Nanobody variants against an AsnC family transcriptional regulator

Target, an AsnC family transcriptional regulator from Actinomycetes (possibly one domain of it): MQARMSRWDEQKVLAPVDRCVAPRDLGYPLQAFVTAVVDQHRLEEVIDHLRDIAEVTEVVGISGAADLHIGVVAVDADDLYRVAGLILAVPGIERTTVSVAMRDAIPYRTRPLLERIAGEAG

Starting nanobody, numbered sequentially along the chain: EVQLVESGGGLVQAGGSLRLFCAASGFTFSANQYAWLRQAPGKRREWVALITRSGRADYAKSVKDRFTISRDNAKNTVSLQMNSLKPEDTAIYFCAKITRDGNELTASWGQGTQVTVSS

A model of the two together, with the target as the first chain:
Amino acid sequence: MQARMSRWDEQKVLAPVDRCVAPRDLGYPLQAFVTAVVDQHRLEEVIDHLRDIAEVTEVVGISGAADLHIGVVAVDADDLYRVAGLILAVPGIERTTVSVAMRDAIPYRTRPLLERIAGEAG
Amino acid sequence: EVQLVESGGGLVQAGGSLRLFCAASGFTFSANQYAWLRQAPGKRREWVALITRSGRADYAKSVKDRFTISRDNAKNTVSLQMNSLKPEDTAIYFCAKITRDGNELTASWGQGTQVTVSS
Repeated sequence: MQARMSRWDEQKVLAPVDRCVAPRDLGYPLQAFVTAVVDQHRLEEVIDHLRDIAEVTEVVGISGAADLHIGVVAVDADDLYRVAGLILAVPGIERTTVSVAMRDAIPYRTRPLLERIAGEAG
Repeated sequence: EVQLVESGGGLVQAGGSLRLFCAASGFTFSANQYAWLRQAPGKRREWVALITRSGRADYAKSVKDRFTISRDNAKNTVSLQMNSLKPEDTAIYFCAKITRDGNELTASWGQGTQVTVSS
């Protein structure tokens, strides 16, 4: 995060715009989540490799049976399994499970928490 | 289980061409995706090319427009045509099978074939 923020300022990259652009508007209407089991000794190596896959929109370390939660976008189902295959080919990933997003029931939001903190919504 | 055997590696001069083959045994060949990966001495293994069940191909930037992956479901083979070879293409090349079981993907690969590109 910090290094990315610094380079953003210096490079004048389109980072703010790309965060506001929906993947479907770029021709990637399918969204999925890939959970991966990773050799823990190679976790940082794996994350570095995942950065090189353009269709990976986020990577989050998780607890439980799997080690990583990976957001993925794709053109269609065949394209999704291509991207999942690229992820599985990353050295250090042992297996993956793919879950297709069927609907966006509650989109990302923080407004209810903001209203709670302000106290006036109550 | 499908057994993967790579062949076609060898020594070639820079600018030359080489064709790799991956023979798979088993009646489930058409159900899988296939990929070529490579590992140069002292380097991380990297993907090179991938081909989907429907025949869509994708390539690493370093080999795009020089390499072509293809599959022949009738012969249970995957091939990699490598043109305009450079010394940096020197590596052991592995054929990988990517299998889907429900929502889970797993991969297996063969023993690899050595490609050496001399300057």

The structures and effects on binding described here are computed, so they are presumably sensible estimates, but none was measured.

Round 1. The variant assessed was R100N, and its predicted binding was weaker than that of the starting design, which remained the incumbent. R100, in the binder's CDR3, had rested against Y81 on a target helix. With asparagine there, the binder could not be placed reliably on the target. A short polar side chain may cover an aromatic ring less well than the long stem of arginine.

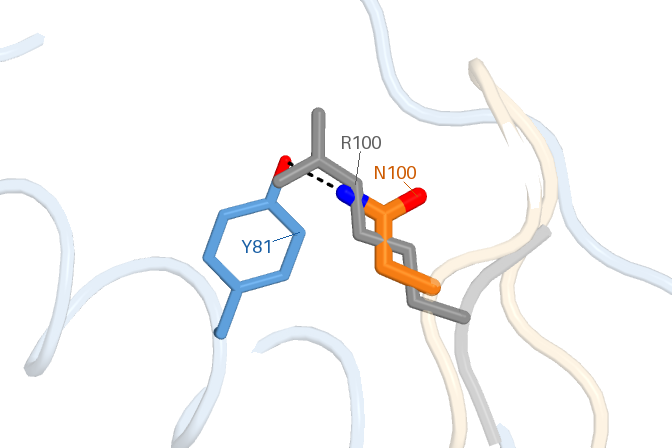
R100N beside target Y81, with the old side chain in gray, the new one in orange and target residues in blue. Only one of the repeated predictions is pictured each time, with dashes for its possible hydrogen bonds; only those that persist from model to model count as bonds in the text.

Round 2. Next came R100L/A107R, both in CDR3, and predicted affinity rose relative to the incumbent. L100 still lay against target Y81 and added a hydrogen bond to it through the binder's backbone. R107 kept alanine's contact with target L88 and hydrogen-bonded to the backbone of target L88 and I93. Binder L105 also reached L88, while binder R44 lost touch with target H49. Both a nonpolar partner for the ring and a longer reach at 107 could have helped, but their effects were not separated. The pair was carried forward.

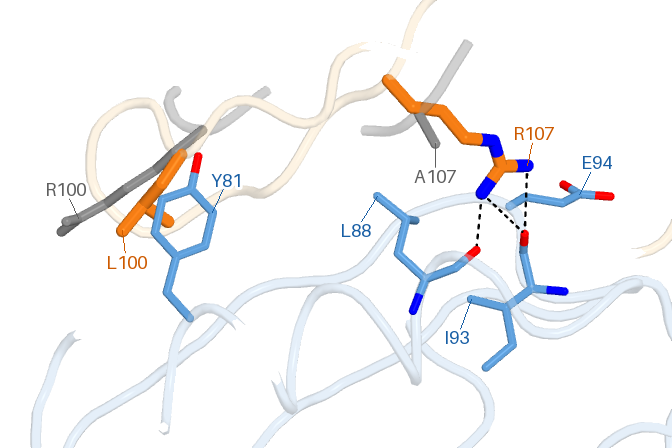
R100L/A107R with target Y81, L88, I93 and E94.

Round 3. With E104D, the binder was expected to hold the target about as before, and the incumbent stayed. E104 in CDR3 had formed a salt bridge with R95 on a target strand. The shorter aspartate made a hydrogen bond to target T97 instead. Either the two interactions were of similar worth, or neither contributed much.

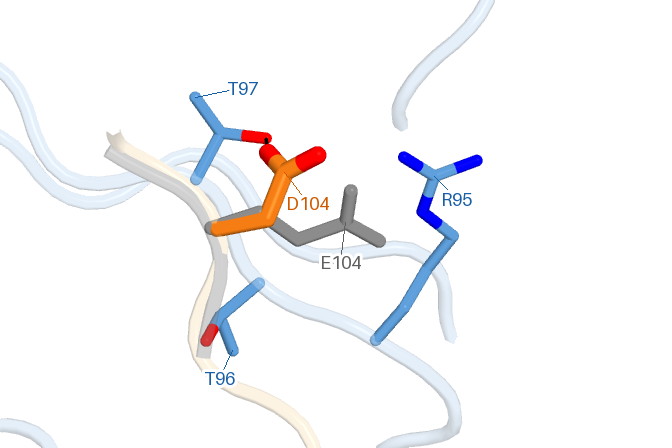
E104D alongside target R95, T96 and T97.

Round 4. Adding I98T was predicted to weaken binding, so the swap was dropped. Binder I98, in CDR3, had sat against G85 of the target helix, with its backbone hydrogen-bonded to target Y81. The variant had no dependable modelled position. Glycine leaves a shallow hollow on a helix, and the smaller, more polar threonine probably filled it less well.

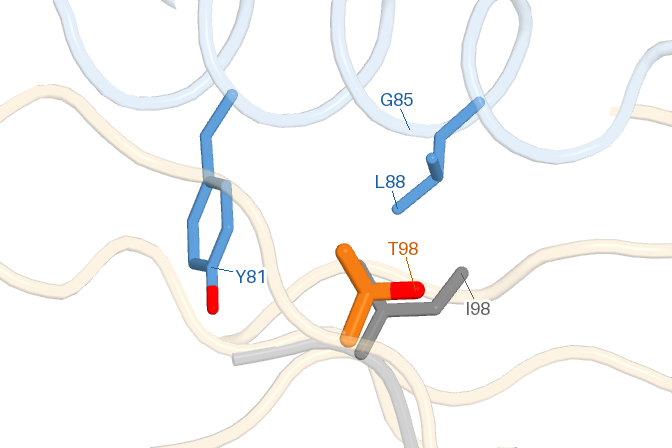
I98T near target Y81, G85 and L88.

Round 5. Carrying R53K/L105H, the binder was predicted to attach about as firmly as the incumbent, which was retained. R53 in CDR2 had leaned on target Y81, whereas lysine found no consistent partner. L105 in CDR3 had touched target Y81, A84 and L88; histidine met target V98 instead, keeping the backbone hydrogen bond with target T96. Binder L100 gained contact with target A84, but binder Q33 lost its packing against Y81, I98 its hydrogen bond to Y81, and N103 its backbone pairing with target V98. The gains may have offset the losses.

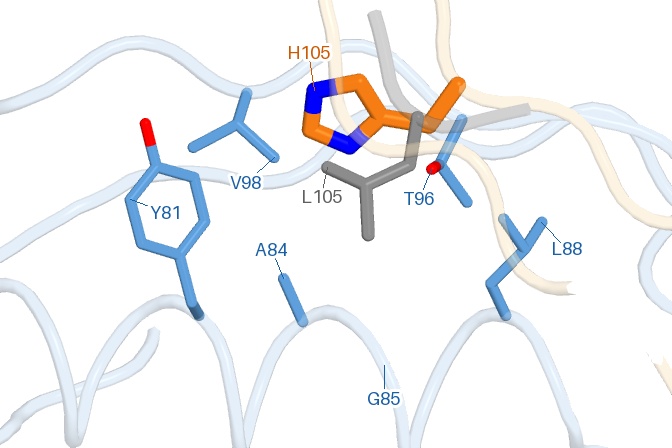
L105H among target Y81, A84, G85, L88, T96 and V98.

Round 6. This round assessed L105Y, whose computed binding was weaker than the incumbent's, and it was not kept. Tyrosine preserved leucine's contacts with target Y81, A84 and L88 and the backbone bond with T96, and it also reached target V98. The contacts therefore do not explain the decline. Possibly a ring bulkier than either leucine or histidine fitted only with some strain.

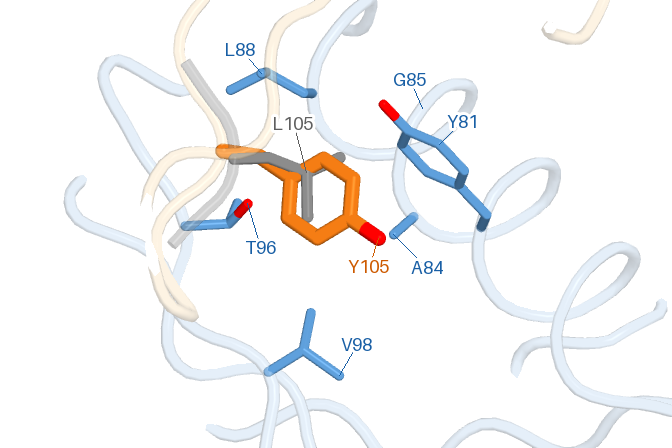
L105Y among target Y81, A84, G85, L88, T96 and V98.

Round 7. Next was T52I/L100F, which lowered predicted affinity and left the incumbent in place. T52 in CDR2 had touched target R82, while L100 had both packing and a backbone hydrogen bond with target Y81. No trustworthy arrangement emerged for the variant. Both swaps added bulk beside the same helix, so crowding is plausible, though neither can be blamed individually.

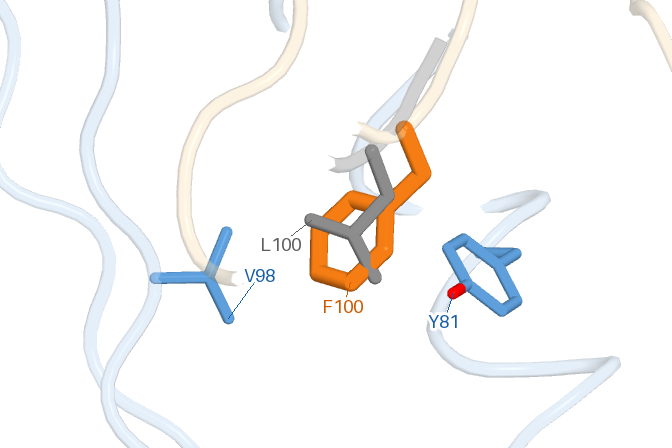
L100F with target Y81 and V98.

Round 8. With D58L/I98L, the binder was expected to bind far less avidly, and the pair was discarded. D58 in CDR2 had formed a salt bridge with target R82, and binder I98 had covered target G85. The variant's placement was too uncertain to show new contacts. Leucine at 58 removed the charge needed for that bridge, a likely cost, but the altered branching at 98 may also have mattered.

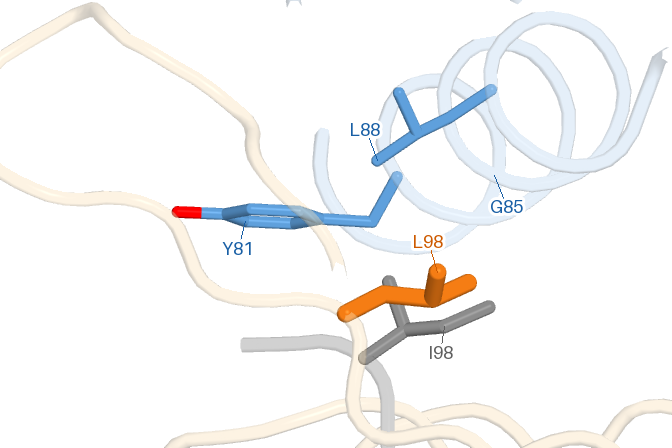
I98L near target Y81, G85 and L88.

Round 9. Adding E104T made little difference to predicted binding, so E104 stayed. Threonine gave up the salt bridge with target R95 and only grazed target R95, T96 and T97. Together with round 3, this suggested that the bridge was dispensable, as ion pairs open to water often are.

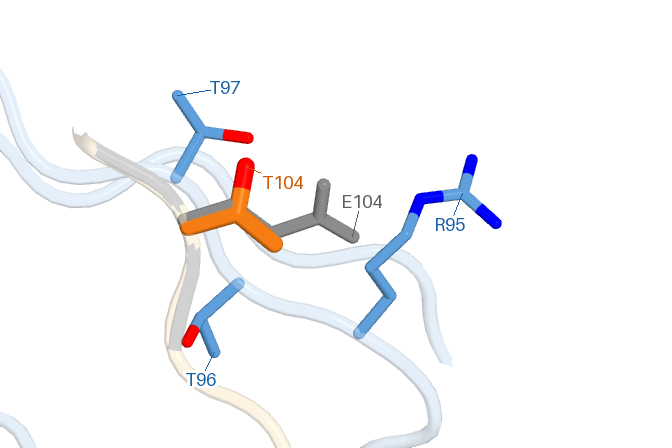
E104T alongside target R95, T96 and T97.

Round 10. Carrying D58E/R107P, the binder was predicted to attach far less firmly, and neither swap was adopted. In the incumbent, D58 paired with target R82, and R107 lay on target L88 while bonding to the backbone of L88 and I93. The variant did not settle into a credible complex. Glutamate retained the charge but may have carried it too far out. Proline could not donate arginine's hydrogen bonds and may have distorted CDR3. Either or both could account for the drop.

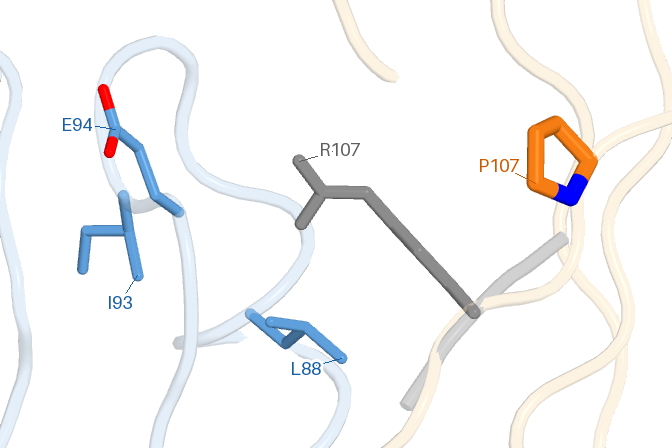
R107P, with the variant overlaid on the earlier design's pose, beside target L88, I93 and E94.

Round 11. The variant under review was L50H/D58R, and its modelled binding was far weaker than that of the incumbent, which stood. L50 in CDR2 had covered target G85 and L86, close to the bridge between binder D58 and target R82. No new contacts could be assigned with confidence. Histidine brought polarity to a nonpolar patch, and arginine would presumably repel R82. Every variant that replaced D58 fared far worse, although each carried a second swap.

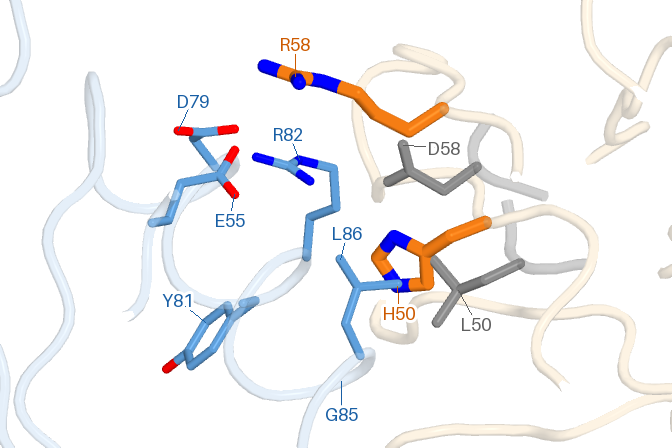
L50H/D58R with target E55, D79, Y81, R82, G85 and L86.

Round 12. For R56G/T99R, predicted affinity fell relative to the incumbent, and the pair was set aside. R56 in CDR2 had formed a salt bridge with target D79 and rested against target R82 despite their like charges. T99 in CDR3 had only brushed target Y81. How the variant would sit remained unclear. Glycine removed the bridging side chain and may have loosened the loop, while arginine at 99 may have been hard to accommodate.

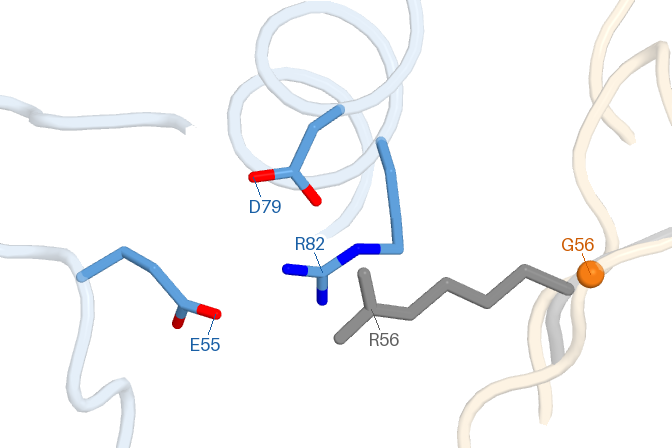
R56G near target E55, D79 and R82.

Round 13. With T52S, the binder was expected to bind more avidly, and this variant became the incumbent. Serine touched target R82 just as threonine had. Elsewhere, the backbone of binder framework residue R45 gained a hydrogen bond to target R42, and binder E104 lost its bridge to target R95. The local contacts offer no clear explanation. Removing a methyl group may have eased the fit against the helix, which would agree with the decline when the bulkier T52I was tried alongside L100F.

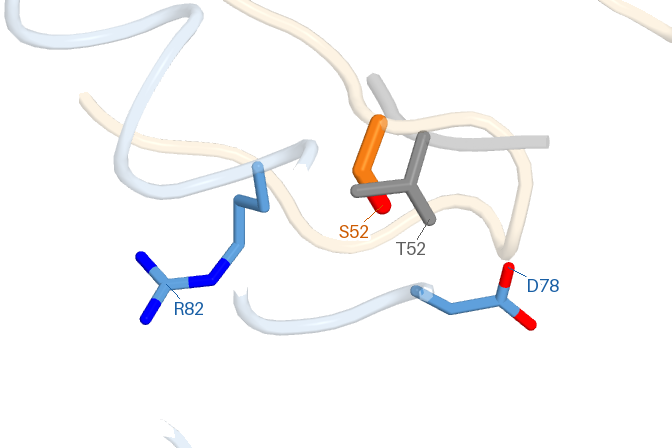
T52S beside target D78 and R82.

Round 14. Adding Q33R/N103V was predicted to make binding far weaker, so both swaps were dropped. Q33 in CDR1 had lain against target Y81 and hydrogen-bonded to the backbone of Y81 and R82. N103 in CDR3 had touched target T97 and paired backbone to backbone with target V98. The variant yielded no reliable binding geometry. Arginine may have been too long for glutamine's site, and its charge unwelcome near R82. Valine could in principle keep a backbone bond, but its effect was not isolated.

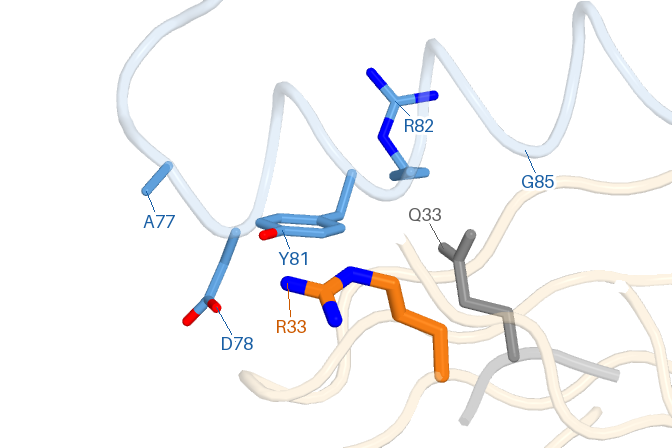
Q33R among target A77, D78, Y81, R82 and G85.

Round 15. Carrying I98Y/R107M, the binder was predicted to attach more firmly, and both swaps were kept. Y98 no longer made isoleucine's backbone bond to target Y81, but it still covered target G85, hydrogen-bonded to that residue's backbone and reached target L88. M107 stayed against L88 without arginine's hydrogen bonds. The bond from binder R45 to target R42 disappeared, as did the packing of binder L100 against Y81. Fuller nonpolar coverage around G85 and L88 may have outweighed these losses, though neither swap can take sole credit.

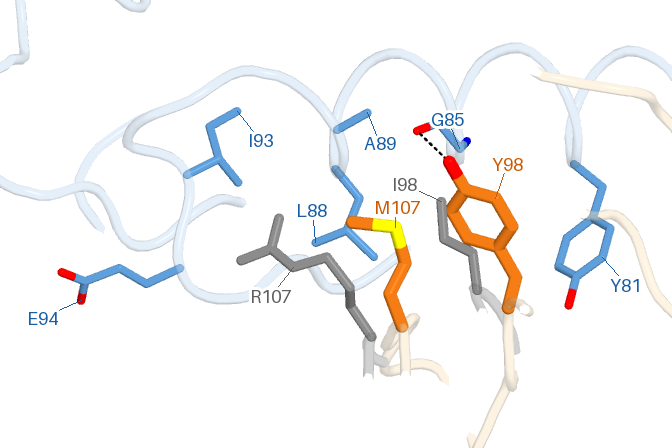
I98Y/R107M with target Y81, G85, L88, A89, I93 and E94.

The best design overall carried T52S/I98Y/R100L/A107M relative to the start. Its predicted binding was far better than the starting design's, and its interface was modelled with moderate confidence.

Final sequence: EVQLVESGGGLVQAGGSLRLFCAASGFTFSANQYAWLRQAPGKRREWVALISRSGRADYAKSVKDRFTISRDNAKNTVSLQMNSLKPEDTAIYFCAKYTLDGNELTMSWGQGTQVTVSS

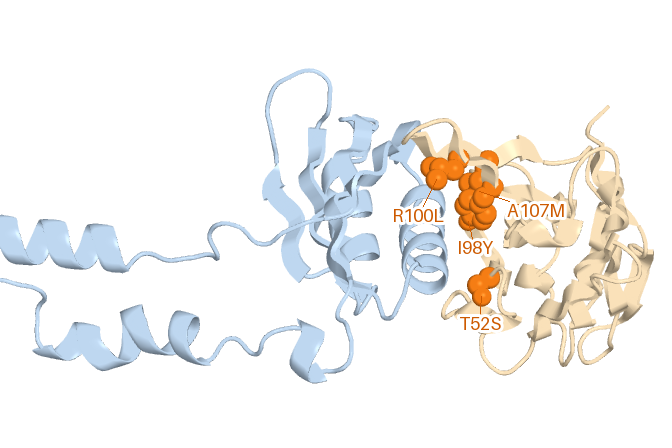
The whole final complex, with the target in pale blue, the binder in pale orange and side chains that differ from the start as orange spheres.

The predictions favor a binder that covers the target helix from Y81 to A89 with largely nonpolar side chains. Binder W47 and L50 met target L86, while Y98, L105 and M107 gathered around target L88. Binder Q33 supplied neutral hydrogen bonds to the helix backbone, and the backbones of binder N103 and L105 paired with the target strand at V98 and T96.

In CDR2, the favored pattern is a small serine at 52, aspartate at 58 opposite target R82, and arginines at 53 and 56 facing target D78, D79 and E55. Position 104 appeared tolerant and did not need its charge. The predictions argue directly against asparagine at binder position 100, threonine at 98 and tyrosine at 105. On the less certain evidence of paired swaps, they also discourage replacing D58, Q33, L50 or R56, adding bulk at 52, and placing proline at 107.